# Reading the interface of a minibinder against a PadR-family regulator

The target was a bacterial DNA-binding transcriptional regulator of the PadR family: MVARRVLKYAILGLLRKDDKSGYDMTSDFKQAIGQFWSAKHSQIYTELKKLLEEELISSYIELSGEKLEKKMYTLTEKGKEDLHTWLLTQDDHLETEKDVFALRLYFLKDIPSADLLALFENQLNLRTDKLNMLQEQFAYYFGEENPAEDLDADELGHYFVLTKALSREENYIHWLMESMDIIRQRQLGE

The starting design was a minibinder of 65 residues: SAFFYNEVFLAALKPRAERLEARIARNGSGDPADVVLLAKIQKLIATYEKQLAAARRRERRRRRR

Computed backbone of the complex, before any changes:
């Protein structure tokens, strides 16, 4: 089975915790979910329309202030059951990860070492920024001394995703640094 | 474990920071991009040193029981 319409299940998962507006969901995709899944505003609203048609969610109007109407979405019982089934789905293959930087490196030919080092240094700068940001998020949500065994189910899921992201960036930065050392060693032989 | 892994990563970061410091010193006031990158790496080093110290404190407390 291939996990198609992942945006669908991200939306259902957000609604399992609380009813949300389309704006709330766009904000959630920019913050927490954006670490591992991105979606444009238009993609979210297109998916919401499909979910309403499939009766996996419903909507109602909530008044905010004196004149503002806010369309809220809520998870139906059918939606809860559909989400539950998907969450327990076991993978039968691994999806290919996409890395444009790695693809570029695969096709590089006859590039001066200085230009290659500049490409690596730019990537290192970006990854270092991301790792610092992830470390700030980790400290904010979990602190220095919050053992994983004390986390509730929602906190534990966030903890797993965030620690996975930290590990990925750590490994990436280490690989960049080692690769740059190789490039510099070859440059000396030029 | 995370404790051992963090220590290895920290050890890899420190020589990179030293290399950047030397490059900035050779170039006088330094390339602004190098100065910014050094600051980001130094922030990571400080973060990992703090985490390592906290992990060592937790380990000592467990062993005293």
């Amino acid at each position: 089975m291939v996990a198609r319409r992942v945006l669908k299940y991200a939306i259902l998962g957000l609604l399992r915790k609380d009813d949300k507006s389309g704006y709330d969901m766009t904000s959630d995709f920019k913050q927490a979910i954006g670490q591992f899944w991105s979606a444009k505003h238009s993609q979210i609203y297109t998916e919401l329309k499909k979910l309403l048609e499939e009766e996996l969610i419903s909507s109602y109007i909530e008044l905010s202030g004196e004149k503002l109407e806010k369309k809220m979405y809520t998870l139906t019982e059918k939606g809860k059951e559909d989400l539950h089934t998907w969450l327990l789905t076991q993978d039968d293959h691994l999806e290919t990860e996409k890395d444009v930087f790695a693809l570029r490196l695969y096709f590089l030919k006859d590039i001066p070492s200085a230009d290659l080092l500049a490409l690596f240094e730019n990537q290192l700068n970006l990854r270092t920024d991301k790792l610092n940001m992830l470390q700030e998020q980790f400290a904010y949500y979990f602190g220095e001394e919050n053992p994983a065994e004390d986390l509730d189910a929602d906190e534990l899921g966030h903890y797993f995703v965030l620690t996975k992201a930290l590990s990925r960036e750590e490994n990436y930065i280490h690989w960049l640094m080692e690769s740059m050392d190789i490039i510099r060693q070859r440059q000396l032989g030029e | 474990s995370a404790f051992f892994y963090n220590e290895v990563f920290l050890a890899a970061l420190k020589p990179r920071a030293e290399r950047l410091e030397a490059r900035i010193a050779r170039n006088g006031s330094g390339d602004p991009a190098d100065v910014v990158l050094l600051a980001k790496i130094q922030k990571l080093i400080a973060t990992y040193e703090k985490q390592l110290a906290a992990a060592r404190r937790r380990e000592r407390r467990r062993r005293r029981r």

The site was a largely helical, acidic surface of the target. One stretch ran from Leu117 to Glu136 and another from Ser167 to Arg184, with Glu144 and Glu145 in a loop. Among the charged and polar groups lay the hydrophobic Leu124, Leu131, Ile173, Met177 and Met180.

The binder met this surface with two helices. From the first, Phe9 lay against the target's Leu131, Glu170 and Ile173, and Leu13 against Met177. From the second, Leu44 rested on the target's Thr128, Leu131 and Asn132, while Tyr48 hydrogen-bonded to Gln135 and Glu170. Several binder arginines and lysines formed salt bridges.

All structures and binding outcomes here were computational estimates, and none was measured. Each candidate was compared with the parent, meaning the best design up to that point.

## 1. Y5I+N6Y

Y5I+N6Y came out behind the starting design in the prediction. Both positions lay early in the first helix. Tyr5 had made no stable contact and Ile5 only grazed the target's Glu170, while Tyr6 lost the faint touch that Asn6 had on that glutamate.

Farther along, the binder's Arg16 gave up its bonds to the target's Asp181 and Met177 backbone and paired with Glu121. That rearrangement may have mattered, but the local contacts explained little. The parent was kept.

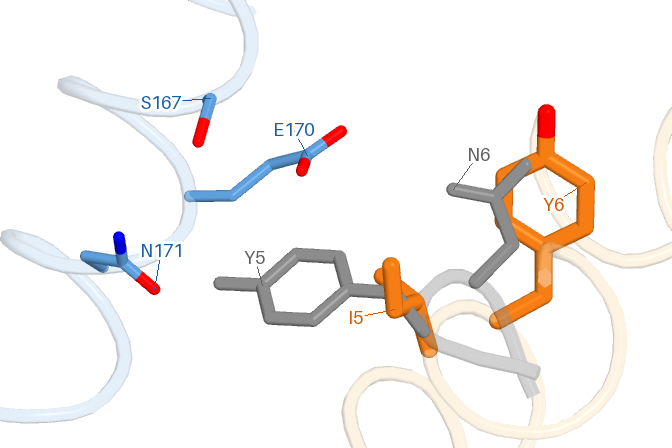
Y5I+N6Y near the target's Ser167, Glu170 and Asn171, with old side chains gray, new ones orange and target residues blue. In every panel, a dashed line is a polar contact in that particular model; the text goes by what most predictions agree on, which may be fewer bonds.

## 2. Y5Q+R19Y

With Y5Q+R19Y, the prediction stayed about level. Gln5, like the tyrosine before it, found no lasting partner. In the first helix, Arg19 had formed a salt bridge with the target's Asp181 but also sat near the positive Arg184. Tyr19 lay against Arg184 instead. Losing an attraction and a repulsion together plausibly made an even trade, and the parent stayed.

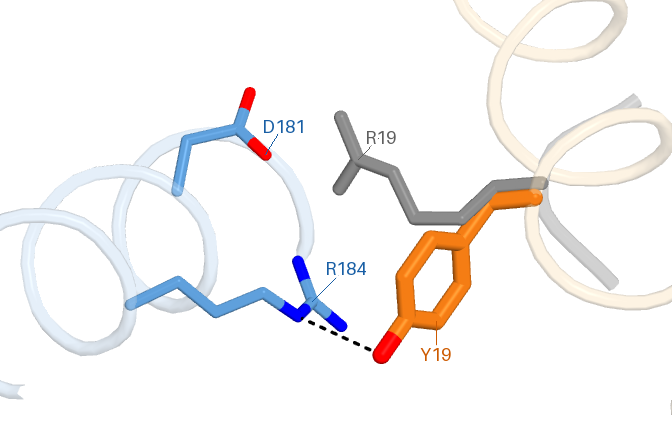
R19Y beside the target's Asp181 and Arg184.

## 3. F9Y+R57I

The candidate carrying F9Y+R57I came out behind in the prediction and was dropped. Tyr9 hydrogen-bonded to the target's Asn171 and lay against Glu170 and His174, but it left Leu131 and Ile173, which Phe9 had covered. The added hydroxyl may have drawn the ring away from those hydrophobic partners.

Late in the second helix, Ile57 lost the salt bridge from Arg57 to the target's Glu145. The binder's Tyr48 also lost its hydrogen bond to Gln135. Either mutation could have carried the cost.

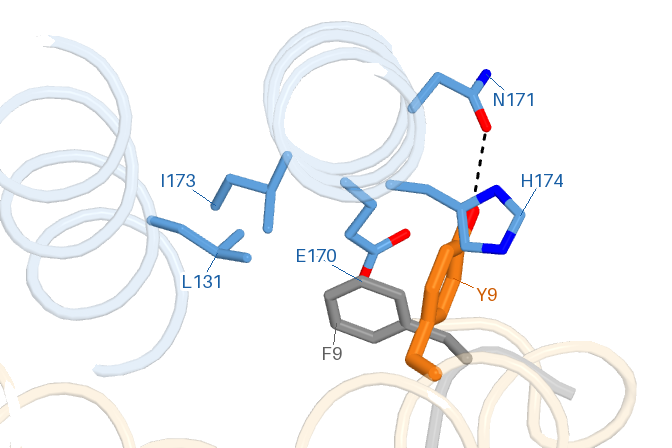
F9Y among the target's Leu131, Glu170, Asn171, Ile173 and His174.

## 4. R19Y+K40G

R19Y+K40G came out ahead in the prediction and became the parent. Tyr19 again rested against the target's Arg184. In the second helix, Lys40 had hydrogen-bonded to the target's Asn125 and formed a salt bridge with Asp129. Gly40 kept only the backbone hydrogen bond to Asn132, while the binder's Arg16 gained contact with Met180.

Because R19Y had appeared in a level candidate, K40G was the likelier source of the gain, though it was never tested alone. The lost contacts did not explain an improvement. Perhaps removing a long side chain let the helix settle more comfortably.

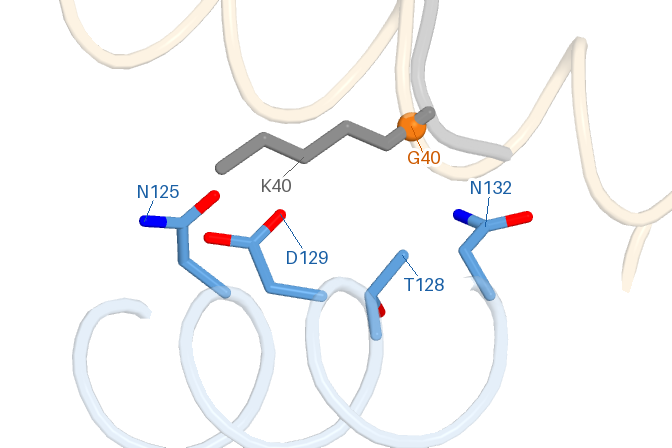
K40G facing the target's Asn125, Thr128, Asp129 and Asn132.

## 5. R16E+V36H

The prediction put R16E+V36H ahead, and both mutations were carried forward into a new parent. Arg16 had paired with the target's Asp181 while lying near Arg184. Glu16 reversed this arrangement, forming a salt bridge with Arg184 and accepting Asp181 as a like-charged neighbor. It kept side-chain contact with Met177 and reached Leu124, but lost Met180 and the hydrogen bond to the Met177 backbone.

In the second helix, Val36 had only brushed the target's Asn125. His36 lay against Asp129 and hydrogen-bonded to it, engaging the carboxylate that Lys40 had once held. The backbone of the binder's Ala33 also gained a hydrogen bond to Asn125. Both mutations offered plausible benefits, and their shares could not be separated.

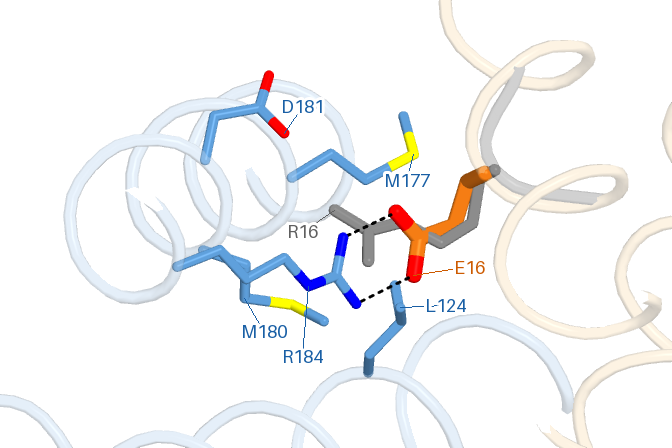
R16E with the target's Leu124, Met177, Met180, Asp181 and Arg184.

## 6. K43Q+A54I

K43Q+A54I made no clear difference to the prediction, so the parent remained. Gln43 stayed against the target's Asn132 and replaced the salt bridge from Lys43 to Glu136 with a hydrogen bond. Farther down the second helix, Ile54 made fuller contact with the target's Glu144 than alanine had, and the binder's Arg58 met Glu145. A charge at position 43 seemed dispensable, and extra contact with the loop brought no evident reward.

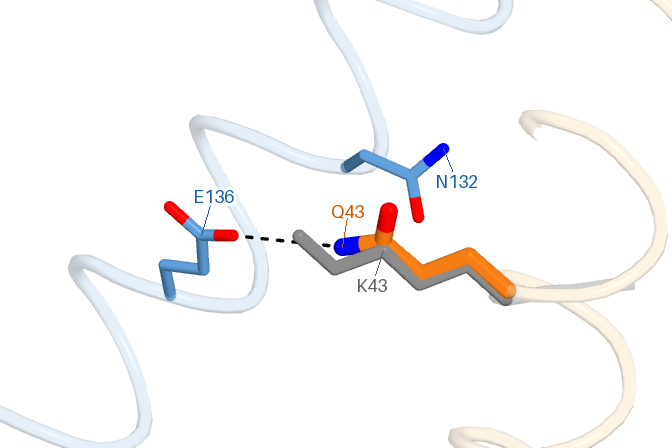
K43Q next to the target's Asn132 and Glu136.

## 7. R23E+R61K

The prediction was essentially unchanged by R23E+R61K, and neither was kept. Glu23, in the first helix, lost the salt bridge that Arg23 had made with the target's Glu121. Near the binder's C-terminus, Lys61 lost what was by then only a glancing contact with Glu145. Tolerance of a full charge reversal suggested that the Glu121 bridge contributed little, as is common when water competes for charged groups.

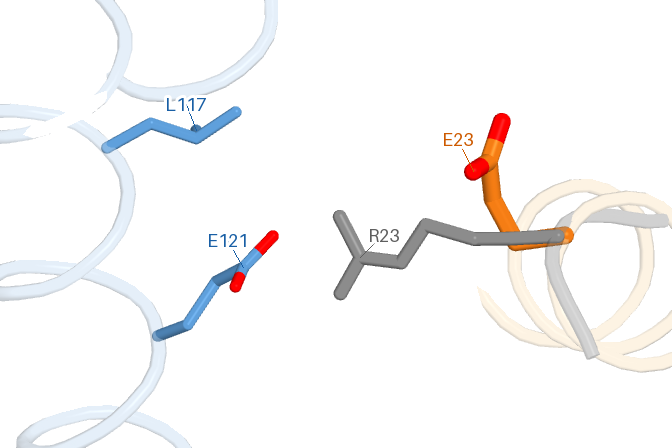
R23E near the target's Leu117 and Glu121.

## 8. V8M+K43R

V8M+K43R finished about even with the parent in the prediction and was set aside. In the first helix, Val8 had skimmed the target's His174, and Met8 found no stable partner. Arg43 stayed against Asn132 but did not reproduce the salt bridge to Glu136, while the binder's Tyr5 gained a hydrogen bond to Asn171. Here was a second hint that the Glu136 bridge was optional.

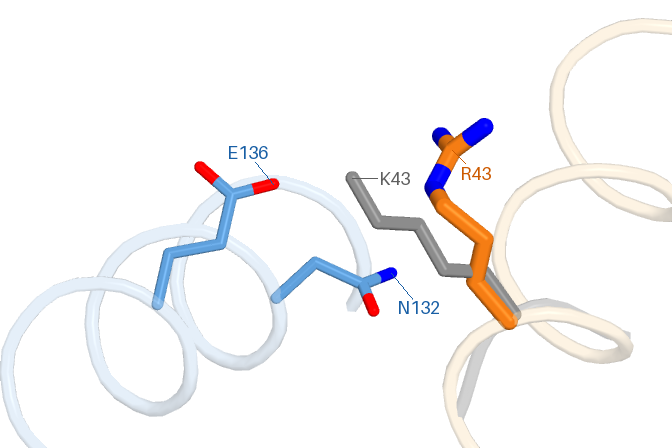
K43R beside the target's Asn132 and Glu136.

## 9. Y5L+R58L

Y5L+R58L came out neither ahead nor behind in the prediction. In this parent, Tyr5 lay against the target's Glu170, and Leu5 gave up that contact. Leu58 lost the marginal contacts of Arg58 with the target's Glu144 and Glu145. Both positions appeared peripheral, and the parent stood.

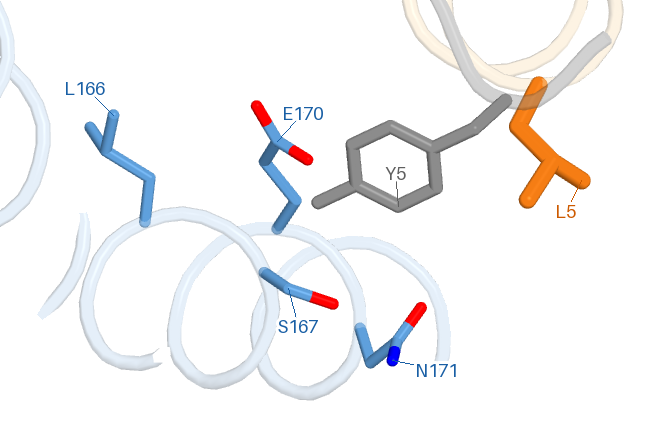
Y5L near the target's Leu166, Ser167, Glu170 and Asn171.

## 10. L44Q+R58H

L44Q+R58H came out far behind in the prediction and was discarded. Gln44 still touched the target's Leu131 and Asn132, even adding a hydrogen bond to the latter, but it lost Thr128. The binder's Ala33 also lost its bond to Asn125, and Tyr48 no longer lay against Gln135.

His58 made no lasting contact, but neither had the tolerated Leu58. This pointed to L44Q. An amide is costly to strip of water and probably made a poor substitute for leucine beside the target's Leu131.

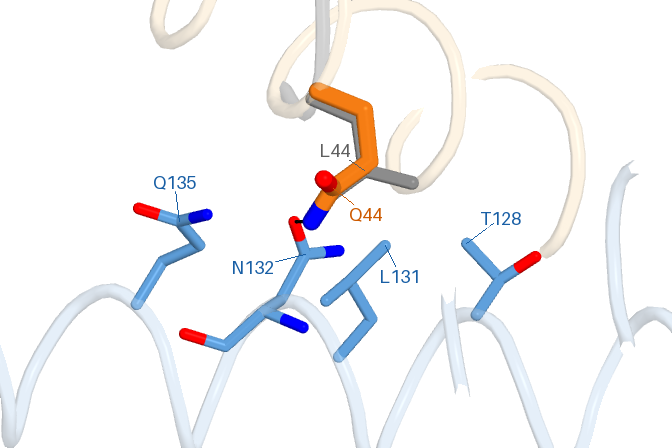
L44Q against the target's Thr128, Leu131, Asn132 and Gln135.

## 11. E16Y+Y48R

In the prediction, E16Y+Y48R fell behind the parent, which was retained. Tyr16 spread across the target's Glu121, Leu124, Met177 and Met180 and hydrogen-bonded to Glu121, but the salt bridge to Arg184 disappeared. The binder's Tyr19 also left Arg184, and Ala33 lost its bond to Asn125.

Arg48 formed a salt bridge with the target's Glu170, whereas Tyr48 had both touched and hydrogen-bonded to Glu170 and Gln135. Releasing Arg184, Gln135 or both may have outweighed the new contacts.

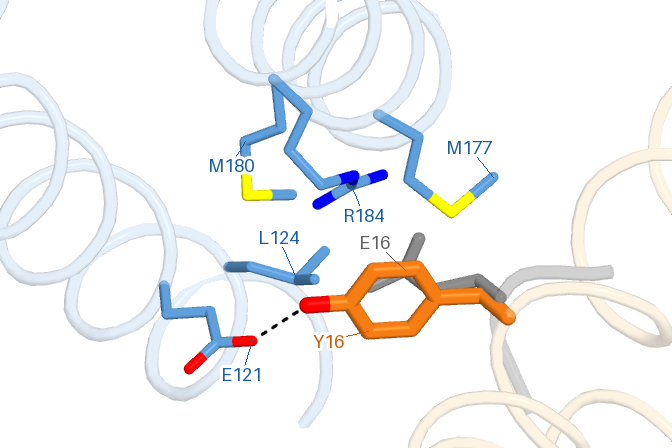
E16Y among the target's Glu121, Leu124, Met177, Met180 and Arg184.

## 12. A33G+L44K

A33G+L44K landed far behind in the prediction and was not kept. The complex could not be modelled with confidence, so the new contacts were unknown. Lys44 would have brought a charge to the spot where leucine covered the target's Leu131. Glycine may also have loosened the second helix where Ala33 had bonded to the target's Asn125. Both explanations remained conjecture.

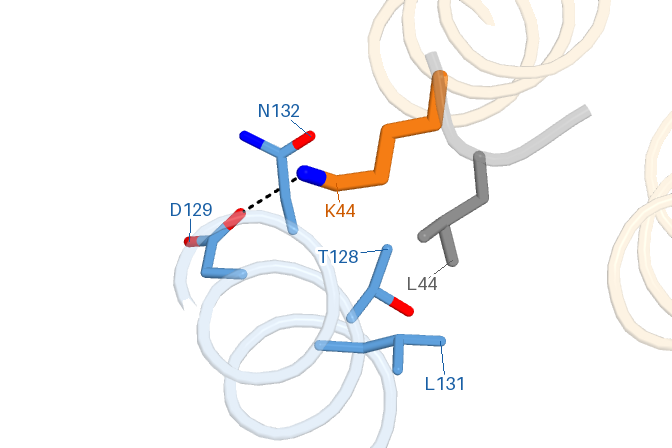
L44K with the target's Thr128, Asp129, Leu131 and Asn132.

## 13. F9L+L44F

The prediction placed F9L+L44F far behind, leaving the parent in place. Leu9 lay against the target's Glu170 and His174 and, like Tyr9 earlier, lost Leu131 and Ile173. Phe44 kept the same target partners as leucine, yet the binder's Glu16 left Leu124 and Ala33 lost its bond to Asn125. Exchanging the two hydrophobic side chains apparently disturbed the fit well beyond their own positions.

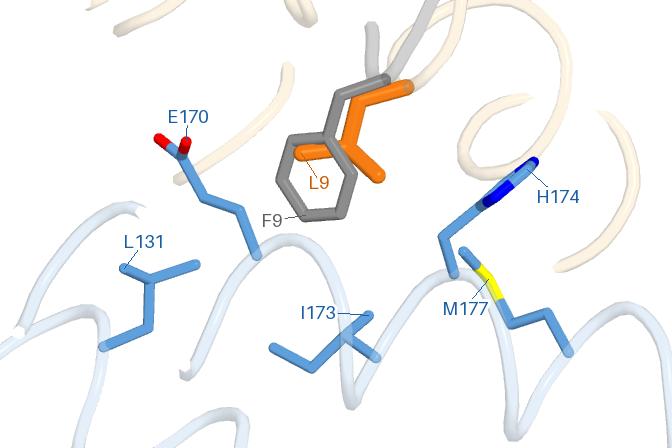
F9L near the target's Leu131, Glu170, Ile173, His174 and Met177.

## 14. L44F+R62S

L44F+R62S also came out far behind in the prediction and was dropped. Position 62 had no stable target contact before or after, making L44F the probable cause.

Phe44 added the target's Gln135 to leucine's partners, and new contacts appeared elsewhere, including a salt bridge from the binder's Arg58 to Glu145. However, Ala33 and Gly40 lost their backbone hydrogen bonds to the target's Asn125 and Asn132, and Glu16 again left Leu124. The larger ring may have propped the helix away from the surface. Taken with the glutamine and lysine results, this suggested that position 44 needed both leucine's hydrophobicity and its size.

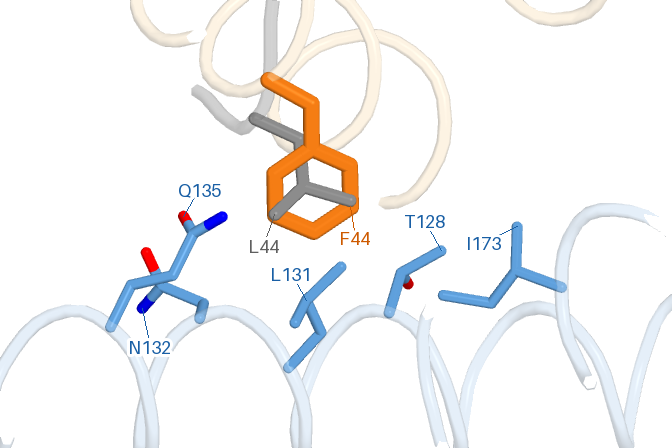
L44F against the target's Thr128, Leu131, Asn132, Gln135 and Ile173.

## 15. Y5K+A54G

With Y5K+A54G, the predicted outcome was much the same as the parent's, and neither mutation was adopted. Lys5 exchanged the tyrosine's contact with the target's Glu170 for a faint touch on Ser167. Gly54 lost alanine's slight contacts with Glu144 and Glu145. Once more, neither position seemed to bear much load.

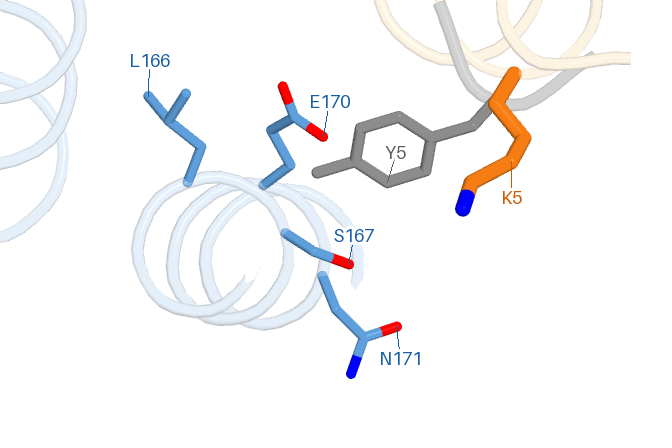
Y5K near the target's Leu166, Ser167, Glu170 and Asn171.

## The final design

The best design was candidate 5, carrying R16E+R19Y+V36H+K40G: SAFFYNEVFLAALKPEAEYLEARIARNGSGDPADVHLLAGIQKLIATYEKQLAAARRRERRRRRR

It came out ahead of the starting design in the prediction, and its interface was modelled with confidence.

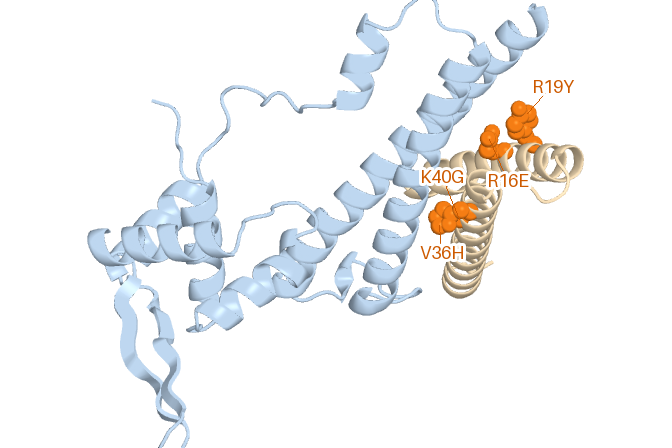
The whole final complex, with the target pale blue, the binder pale orange and side chains that differ from the start as orange spheres.

## What this target wants from a binder

The predictions favored a closely fitted hydrophobic center around the target's Leu131. The strongest evidence was for leucine at binder position 44, since every candidate with a polar, charged or aromatic replacement fell far behind. Phe9, which reached the target's Ile173, and Tyr48, which linked Gln135 and Glu170, also looked worth preserving, although each was changed only alongside another suspect mutation. The binder's Leu13, Leu37, Thr47, Lys50 and Gln51 made contacts but were never varied.

Around that center, the favored combination placed the binder's Glu16 and Tyr19 against the target's Arg184, a hydrogen-bonding His36 at Asp129, and glycine at position 40, with the second helix's backbone bonded to Asn125 and Asn132. Binder positions 5, 8, 23, 43, 54, 58 and 61 each accepted some change with little predicted effect.

The predictions argued against adding bulk or polarity at the center, and against trading its fit for an extra hydrogen bond. They also gave little support to adding positive charge simply because the site was acidic, as the favored design had shed two arginines and a lysine.